# Fitting a minibinder to a mixed polar and apolar site on ThiQ

A surface that mixes exposed phenylalanines with arginines, asparagines and free backbone groups poses an awkward problem: a binder has to cover the greasy parts without burying polar groups unpartnered. This site on ThiQ, the thiamine import ATP-binding protein of Enterobacteriaceae, is such a surface, built largely from loops.

Target sequence: MLKLIDIKYRHANTIFNFSFTAKKGEKIIVIGPSGSGKTTLLNLISGFFQPIQGKIFINNYDYTKIYSNQRPVSMLFQENNLFMHLTVYENIGLALNSRLKLNDLEKKKIKKIAEKMKIIDLMQFFPYQLSGGQQQRVALSRCLLQKRPVLLLDEPFSSLDFFLRQEIIKLIDTICNEYNITLLNITHHLDDFKNLSLRSILIDKGKIVFDGLINQAIKKFENFYK

Starting binder, a helical design of 90 residues: NEEEEEERRFVLFHADDFIDQALKSKNPEQTLRQFMYDLGINDPGFEERVEKIAKEVEKNKKGKDSESNKKKVRKLLIEILDPHFKKERR

In silico complex, binder last:
Amino acid sequence: MLKLIDIKYRHANTIFNFSFTAKKGEKIIVIGPSGSGKTTLLNLISGFFQPIQGKIFINNYDYTKIYSNQRPVSMLFQENNLFMHLTVYENIGLALNSRLKLNDLEKKKIKKIAEKMKIIDLMQFFPYQLSGGQQQRVALSRCLLQKRPVLLLDEPFSSLDFFLRQEIIKLIDTICNEYNITLLNITHHLDDFKNLSLRSILIDKGKIVFDGLINQAIKKFENFYK
Amino acid sequence: NEEEEEERRFVLFHADDFIDQALKSKNPEQTLRQFMYDLGINDPGFEERVEKIAKEVEKNKKGKDSESNKKKVRKLLIEILDPHFKKERR
């Protein structure tokens, strides 16, 4: 359960206003024009930005004034998600211990997520030895291993072709269902989600201007913004 | 102490990769947030330190002497993230 109540935030000459509720395990596709406030919304939820007013609740607890590193939120950005001097194993292991002092249980958890993400055979490689799609699976493995109740994705797969994106989207869907993770996913690849029965929010000029089924959100976006 | 020195070496070990990625990033502030978050940096001033470093990264993207600019950003990162340095600078 993620709830934003009358959130207001100001940056430069733009005022952002957000109010919405996401049920536990709900998956929401966030769309809108460039500069509309999509990333600002995610930064407010993660705690990187502090609102001027309003409240942010996660699982009925008020996180509004809690620092980002203490929020039960994982966030994955579009680019530069891996430490190039660490192996795949070590990159994933950061999710459990930032100093990589891992016990046997933690090592098993790393192997388990690597199997689920179909990268178990890559564990000894460095990120520069991987394709873009393999790198994204490693980064996502790290985020999903944390099993935090909220996962925020900011255009995570924009550099991948359609078939690779579809494969990774299916893996995310499966794991989020298994862990009952509430997902917000910013994307500009609208074709990835056509004909799905998913909720979408359309953001424009710092406000949510539509909240409903994704096909309706896509039609509204394409007819209005081309 | 020994724990603080180990943390300092850990941060320094990752610093150049962190700076290189931020300098190449389309969104350096978000790259820095992810990096510092992944290292488990829990300081209450974390968000303010990310903003300060990101401003320095933005200035250095337009500089023609990238190695000198990297050194400046590296020094700032070490000063902001070094627990021993913060205690001396109260």
């Amino acid at each position: 359960m993620l709830k934003l109540i009358d959130i207001k935030y100001r940056h430069a000459n733009t005022i952002f206003n957000f109010s919405f509720t996401a049920k536990k395990g709900e998956k929401i596709i966030v769309i809108g024009p460039s500069g509309s406030g999509k990333t600002t919304l995610l930064n407010l939820i993660s705690g990187f930005f502090q609102p001027i007013q309003g409240k942010i609740f996660i699982n009925n607890y008020d996180y509004t004034k809690i620092y980002s590193n203490q929020r039960p939120v994982s966030m994955l950005f579009q680019e530069n998600n891996l430490f190039m001097h660490l192996t795949v194993y070590e990159n994933i292991g950061l999710a459990l211990n930032s100093r990589l002092k891992l016990n046997d249980l933690e090592k098993k958890k790393i192997k388990k997520i690597a199997e689920k993400m179909k990268i178990i055979d890559l564990m000894q490689f460095f990120p520069y030895q991987l394709s873009g799609g393999q790198q994204q699976r490693v980064a996502l493995s790290r985020c999903l291993l944390q099993k935090r109740p909220v996962l925020l994705l900011d255009e995570p797969f924009s550099s991948l072709d359609f078939f690779l994106r579809q494969e990774i989207i299916k893996l995310i869907d499966t794991i989020c269902n298994e862990y009952n993770i509430t997902l917000l996913n910013i994307t500009h690849h609208l074709d990835d989600f056509k004909n799905l029965s998913l909720r979408s929010i359309l953001i424009d000029k710092g406000k949510i201007v539509f909240d409903g089924l994704i096909n309706q959100a896509i039609k509204k976006f394409e007819n209005f913004y081309k | 102490n020994e724990e603080e020195e180990e943390e300092r070496r850990f941060v320094l070990f990752h610093a150049d990769d962190f700076i290189d990625q931020a300098l190449k990033s389309k969104n350096p502030e978000q790259t820095l947030r992810q990096f510092m978050y992944d290292l488990g940096i829990n300081d209450p001033g974390f968000e303010e330190r990310v903003e300060k470093i990101a401003k320095e990264v933005e200035k250095n993207k337009k500089g023609k002497d990238s190695e000198s600019n990297k050194k400046k950003v590296r020094k700032l990162l070490i000063e902001i993230l070094d627990p021993h340095f913060k205690k001396e600078r109260r």

All structures and outcomes here come from a predictive model rather than measurement, so real binding may differ. Each trial modifies the baseline, meaning the best design so far.

## Trial 1: Q21L

Gln21, in binder helix 1, hydrogen-bonds to the backbone of target Leu82. The predicted effect of Q21L on binding is neutral, and the baseline stands. Leu21 rests against target Asn81, so new packing may offset the lost bond.

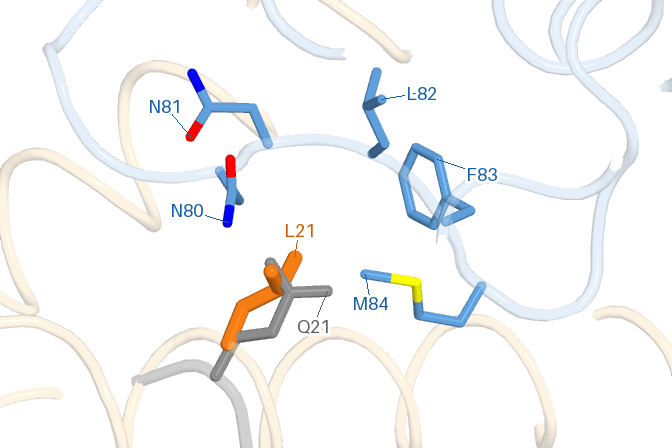
Q21L beside target Asn81 and Leu82, with the old side chain gray, the new one orange and target residues blue. Each close-up shows one of several predicted models, with close polar atoms joined by dashes; the text counts only contacts that most of the models share.

## Trial 2: R33V/Q34L

In binder helix 2, Arg33 lies against target Phe48 and Phe49, while Gln34 touches target Phe77 and hydrogen-bonds to the Met75 backbone. R33V/Q34L is expected to leave affinity about intact and is not kept. Val33 retains Phe48, and Leu34 meets Phe48 and Met75. Apolar contact again seems to compensate for what is given up.

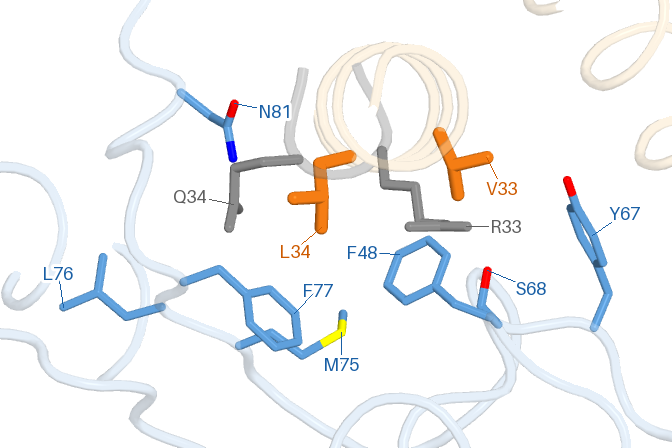
R33V/Q34L with target Phe48, Met75 and Phe77.

## Trial 3: S25L/K26Y

In a binder loop, Ser25 grazes target Glu79, and the Lys26 backbone hydrogen-bonds to it. The upshot for S25L/K26Y is weaker predicted binding, so it is dropped. The model cannot place this variant reliably, leaving no contacts to explain the loss.

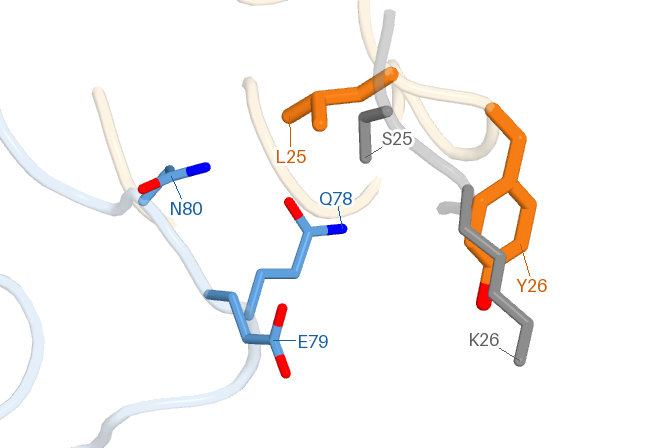
S25L/K26Y near target Gln78, Glu79 and Asn80.

## Trial 4: Q21N

This replacement shortens binder Gln21, the partner of the target's Leu82 backbone, by a methylene. Per the model, binding moves neither up nor down appreciably, and the baseline is unchanged. Asn21 makes the same hydrogen bond, suggesting that the shorter amide reaches far enough in this setting.

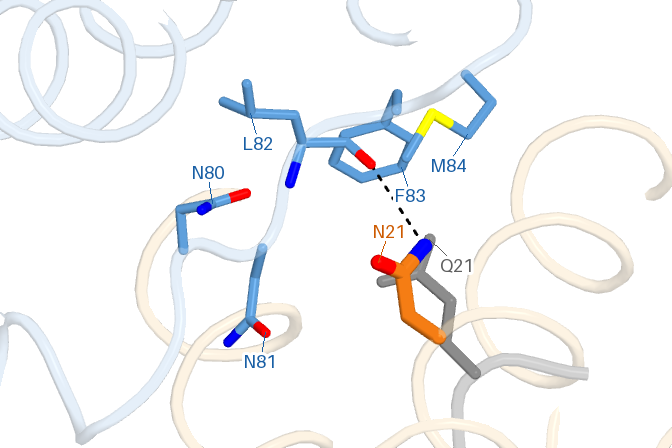
Q21N with target Asn80, Leu82 and Met84.

## Trial 5: E6I/L39F

Glu6 in binder helix 1 forms a salt bridge with target Lys101, and Leu39 in helix 2 sits against target Phe83. E6I/L39F is predicted to be very harmful to binding and is discarded. No trustworthy arrangement of the complex emerges. Either the lost charge or the added bulk could be responsible.

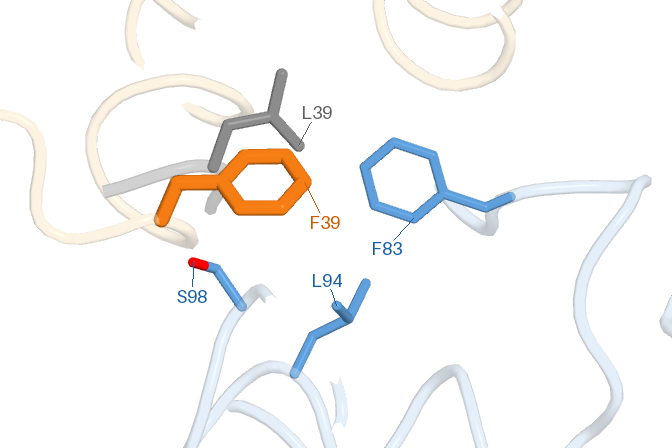
L39F near target Phe83, Leu94 and Ser98.

## Trial 6: K24F/L39F

Here the replacement of binder Leu39, next to target Phe83, is paired with one at Lys24, a helix 1 residue without a consistent target contact. The predicted effect on binding is strongly negative, and the baseline stands. Again the binder cannot be placed with confidence. The shared L39F is the natural suspect, perhaps because it crowds Phe83, but neither trial isolates it.

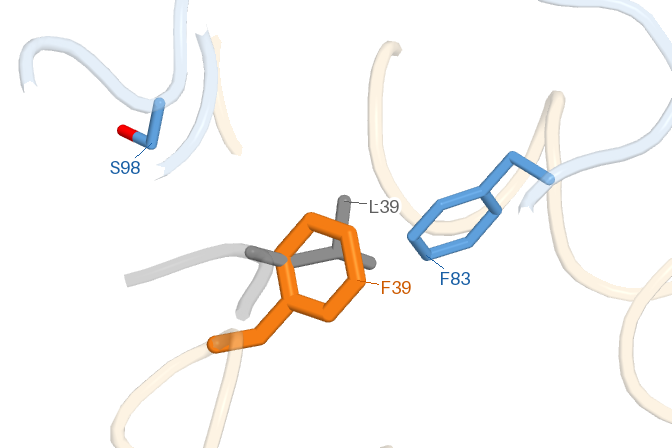
L39F beside target Phe83 and Ser98.

## Trial 7: H14Y

His14, in binder helix 1, hydrogen-bonds to target His85 and lies against His85 and Leu86. H14Y is expected to raise affinity, and it joins the baseline.

Tyr14 gives up the hydrogen bond but keeps both neighbours and extends to target Phe83. The larger ring probably covers this apolar patch more fully. Meanwhile binder Asp17 gains a hydrogen bond to target His85, so that side chain still has a polar partner.

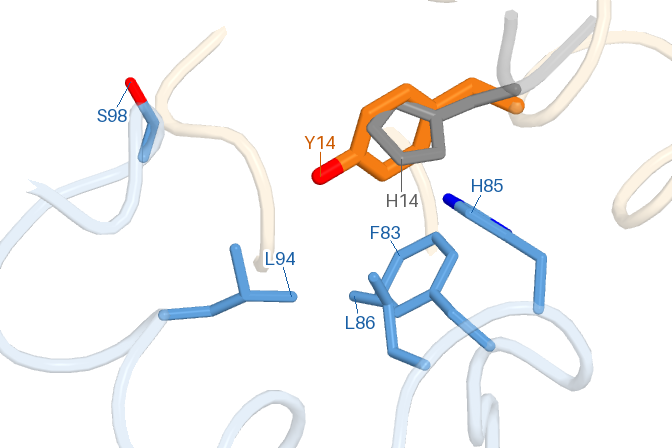
H14Y with target Phe83, His85 and Leu86.

## Trial 8: Q34V/D38I

In binder helix 2, Gln34 now hydrogen-bonds to the target backbone at Met75 and Phe77 and touches Leu76, Phe77 and Asn81. A turn along, Asp38 contacts target Phe83 and forms a salt bridge with Arg142. For Q34V/D38I, the prediction comes down to tighter binding, and both replacements are carried forward.

Val34 keeps only Phe77, whereas Ile38 settles among target Asn81, Phe83, Leu94 and Arg142. Stripping water from a carboxylate is costly, so a branched hydrocarbon may suit this partly greasy spot better, even without the salt bridge. The gain belongs to the pair, however, since they change together.

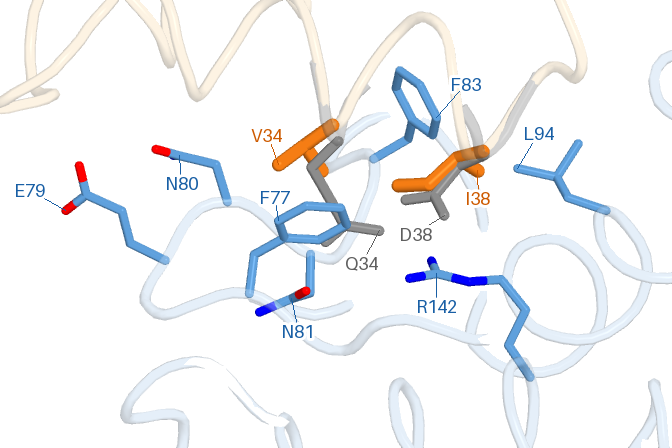
Q34V/D38I among target Phe77, Asn81, Phe83, Leu94 and Arg142.

## Trial 9: Q21N/P44Q

Binder Gln21 now hydrogen-bonds to target Asn80 as well as the Leu82 backbone, and touches Met84. Pro44, in a binder loop, has no persistent partner. Per the model, binding after Q21N/P44Q moves sharply downward, so neither is kept.

Asn21 merely brushes Met84, Gln44 grazes target Tyr67, and binder Tyr14 loses target His85 and Leu86. Q21N is tolerated in trial 4, so glutamine's reach may matter more now that it also serves Asn80, though P44Q could contribute.

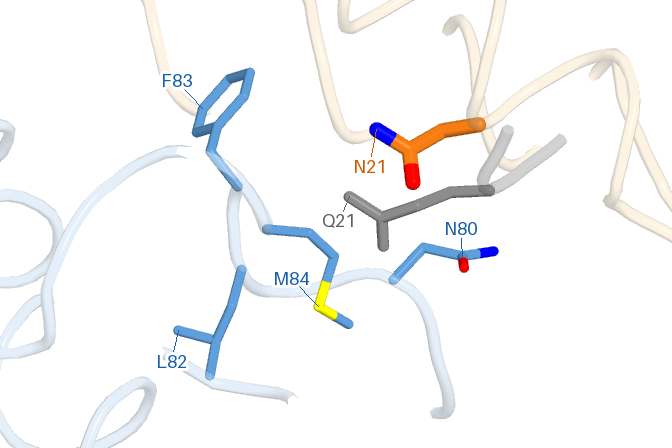
Q21N near target Asn80, Leu82, Phe83 and Met84.

## Trial 10: Y37Q

Tyr37, in binder helix 2, leans on target Phe48. Y37Q is modelled as harmful to binding, and tyrosine stays. Gln37 still touches Phe48 and adds a hydrogen bond to the target's Val73 backbone, but helix 1 loses some packing around target Met84, His85 and Leu86. The ring may help seat the whole binder in a way that a flexible amide cannot.

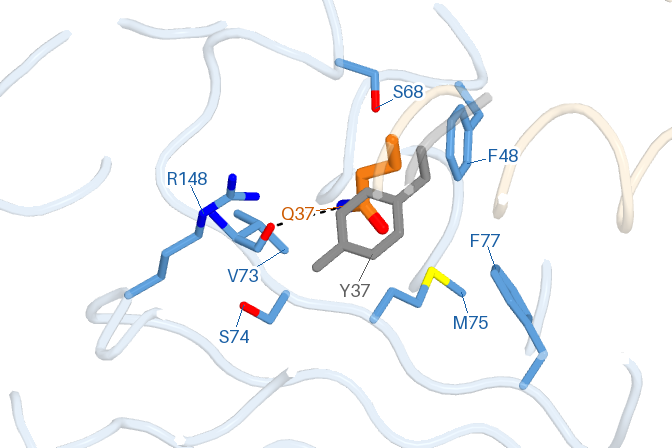
Y37Q with target Phe48, Val73 and Met75.

## Trial 11: E7I

Glu7, early in binder helix 1, forms a salt bridge with target Arg99. The computed effect of E7I on binding is negative, and the baseline holds. Ile7 still lies against Arg99 but cannot balance its charge, which suggests that packing is a poor substitute for the ion pair here.

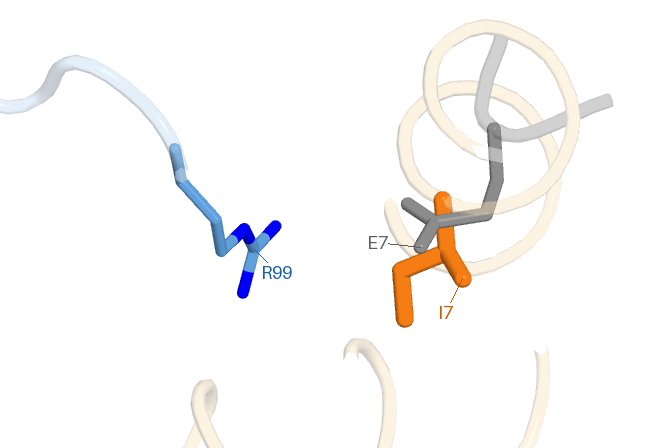
E7I beside target Arg99.

## Trial 12: R33K/Y37Q/P44Q

Binder Arg33 spans target Phe48 and Phe49, binder Tyr37 also meets Phe48, and loop residue Pro44 makes no lasting contact. R33K/Y37Q/P44Q is expected to lower affinity and is set aside. Lys33 reaches only Phe48, Gln37 trades that ring for a hydrogen bond to the target's Val73 backbone, and Gln44 meets target Tyr67. Thinner cover over the phenylalanines is a plausible cause.

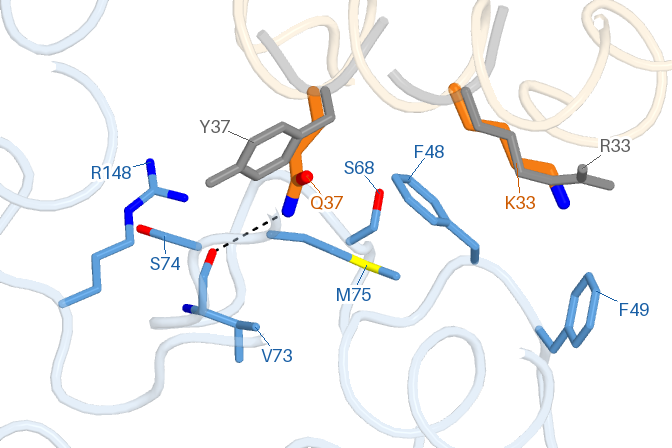
R33K/Y37Q with target Phe48, Phe49 and Val73.

## Trial 13: R33K/Y37Q

Binder Arg33 and Tyr37, which together cover target Phe48 and Phe49, are replaced with Pro44 left in place. The upshot for R33K/Y37Q is much weaker predicted binding, and the baseline remains.

Both new side chains touch Phe48 and Gln37 bonds to the target's Val73 backbone, but Lys33 misses Phe49. Comparison with trial 12 suggests that P44Q softens the loss in this background, possibly through target Tyr67.

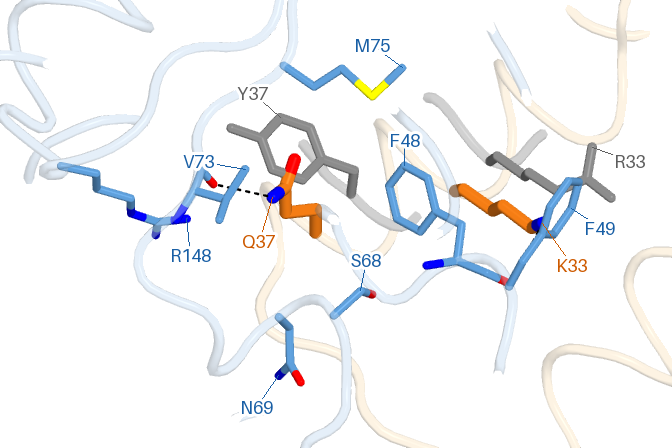
R33K/Y37Q near target Phe48, Phe49, Asn69 and Val73.

## Trial 14: I38W

Ile38, in binder helix 2, sits among target Asn81, Phe83, Leu94 and Arg142. Per the model, binding after I38W moves downward, so isoleucine stays. Trp38 loses Asn81 and reaches on to target Ala95 and Gln146, while binder Tyr14 loses Phe83 and binder Gln21 loses its bond to target Asn80. The indole may be too large to fit without disturbing its neighbours.

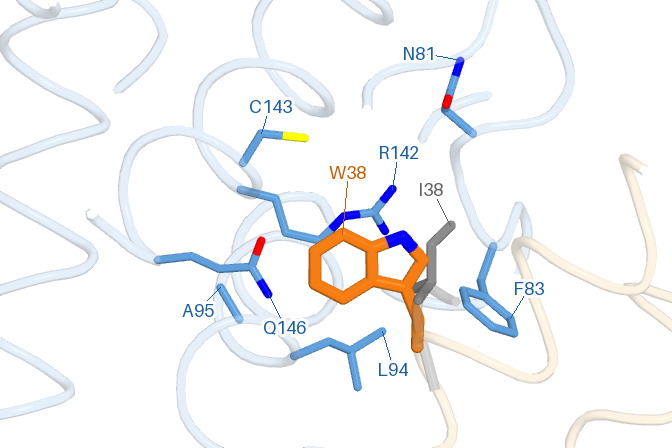
I38W among target Phe83, Leu94, Ala95, Arg142 and Gln146.

## Trial 15: E7I/Q21N/N42D

Binder Glu7 pairs with target Arg99, and Gln21 engages target Asn80, Leu82 and Met84. Asn42, in a binder loop, rests on target Tyr67 and Asn69. E7I/Q21N/N42D is predicted to harm binding and is not adopted.

Asp42 keeps those neighbours and adds a hydrogen bond to target Gln70, but Ile7 and Asn21 make only glancing contact. Their losses probably outweigh any benefit from N42D, whose own effect is unresolved.

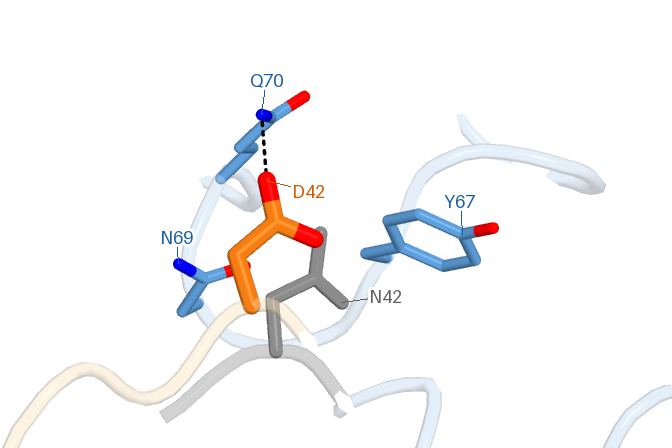
N42D with target Tyr67, Asn69 and Gln70.

## Trial 16: F10E/V34L/P44Q

Phe10 in binder helix 1 skims target Ser98, Val34 in helix 2 touches target Phe77, and loop residue Pro44 has no regular partner. The predicted effect of F10E/V34L/P44Q on binding is positive, and this variant becomes the baseline.

Glu10 forms a salt bridge with target Arg99, Leu34 reaches target Asn81 as well as Phe77, and Gln44 just brushes target Tyr67. Turning an underused ring into a charge partner and filling more space in helix 2 are both plausible gains, but no single replacement can be credited.

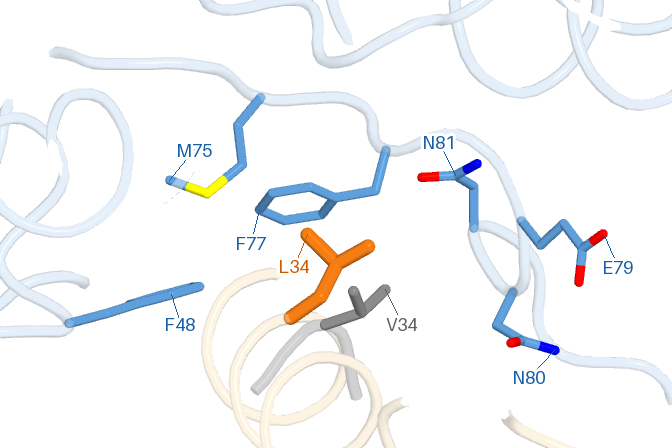
V34L beside target Phe77 and Asn81.

## What the predictions favor

The best design overall comes from trial 16. It carries F10E/H14Y/Q34L/D38I/P44Q relative to the start and is predicted to bind far better, with a confidently modelled interface.

Final sequence: NEEEEEERREVLFYADDFIDQALKSKNPEQTLRLFMYILGINDQGFEERVEKIAKEVEKNKKGKDSESNKKKVRKLLIEILDPHFKKERR

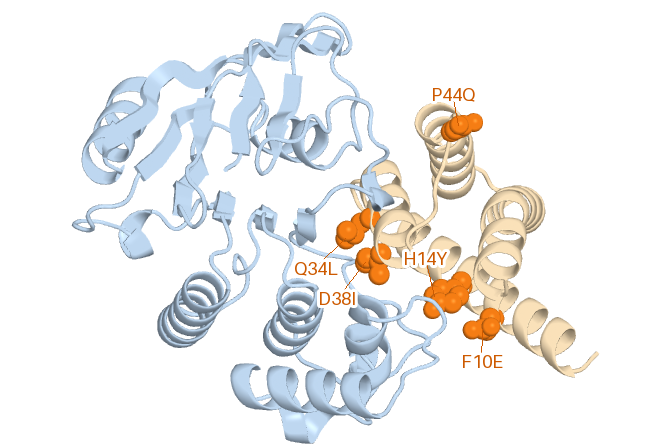
The whole final complex, with the target pale blue, the binder pale orange and side chains that differ from the start as orange spheres.

The predictions favor a well-fitted apolar cover over target Phe83, supplied by binder Tyr14, Phe18, Phe35, Ile38 and Leu39. Tyrosine is preferred to histidine at 14, and medium-sized aliphatic side chains suit 34 and 38 in combination. Nearby, binder Arg33 and Tyr37 are worth keeping against target Phe48.

Around this core, the predictions favor polar groups that reach their partners: binder Asp17 for target Met84 and His85, Gln21 for target Asn80 and Leu82, and an acidic side chain for target Arg99, a role filled first by Glu7 and finally by Glu10.

They argue against tryptophan at binder position 38, glutamine at 37 and isoleucine at 7. On the less direct evidence of combined replacements, they also discourage phenylalanine at 39, bulky hydrophobic residues at 25 and 26, and shortening Gln21 once it bridges target Asn80 and Leu82.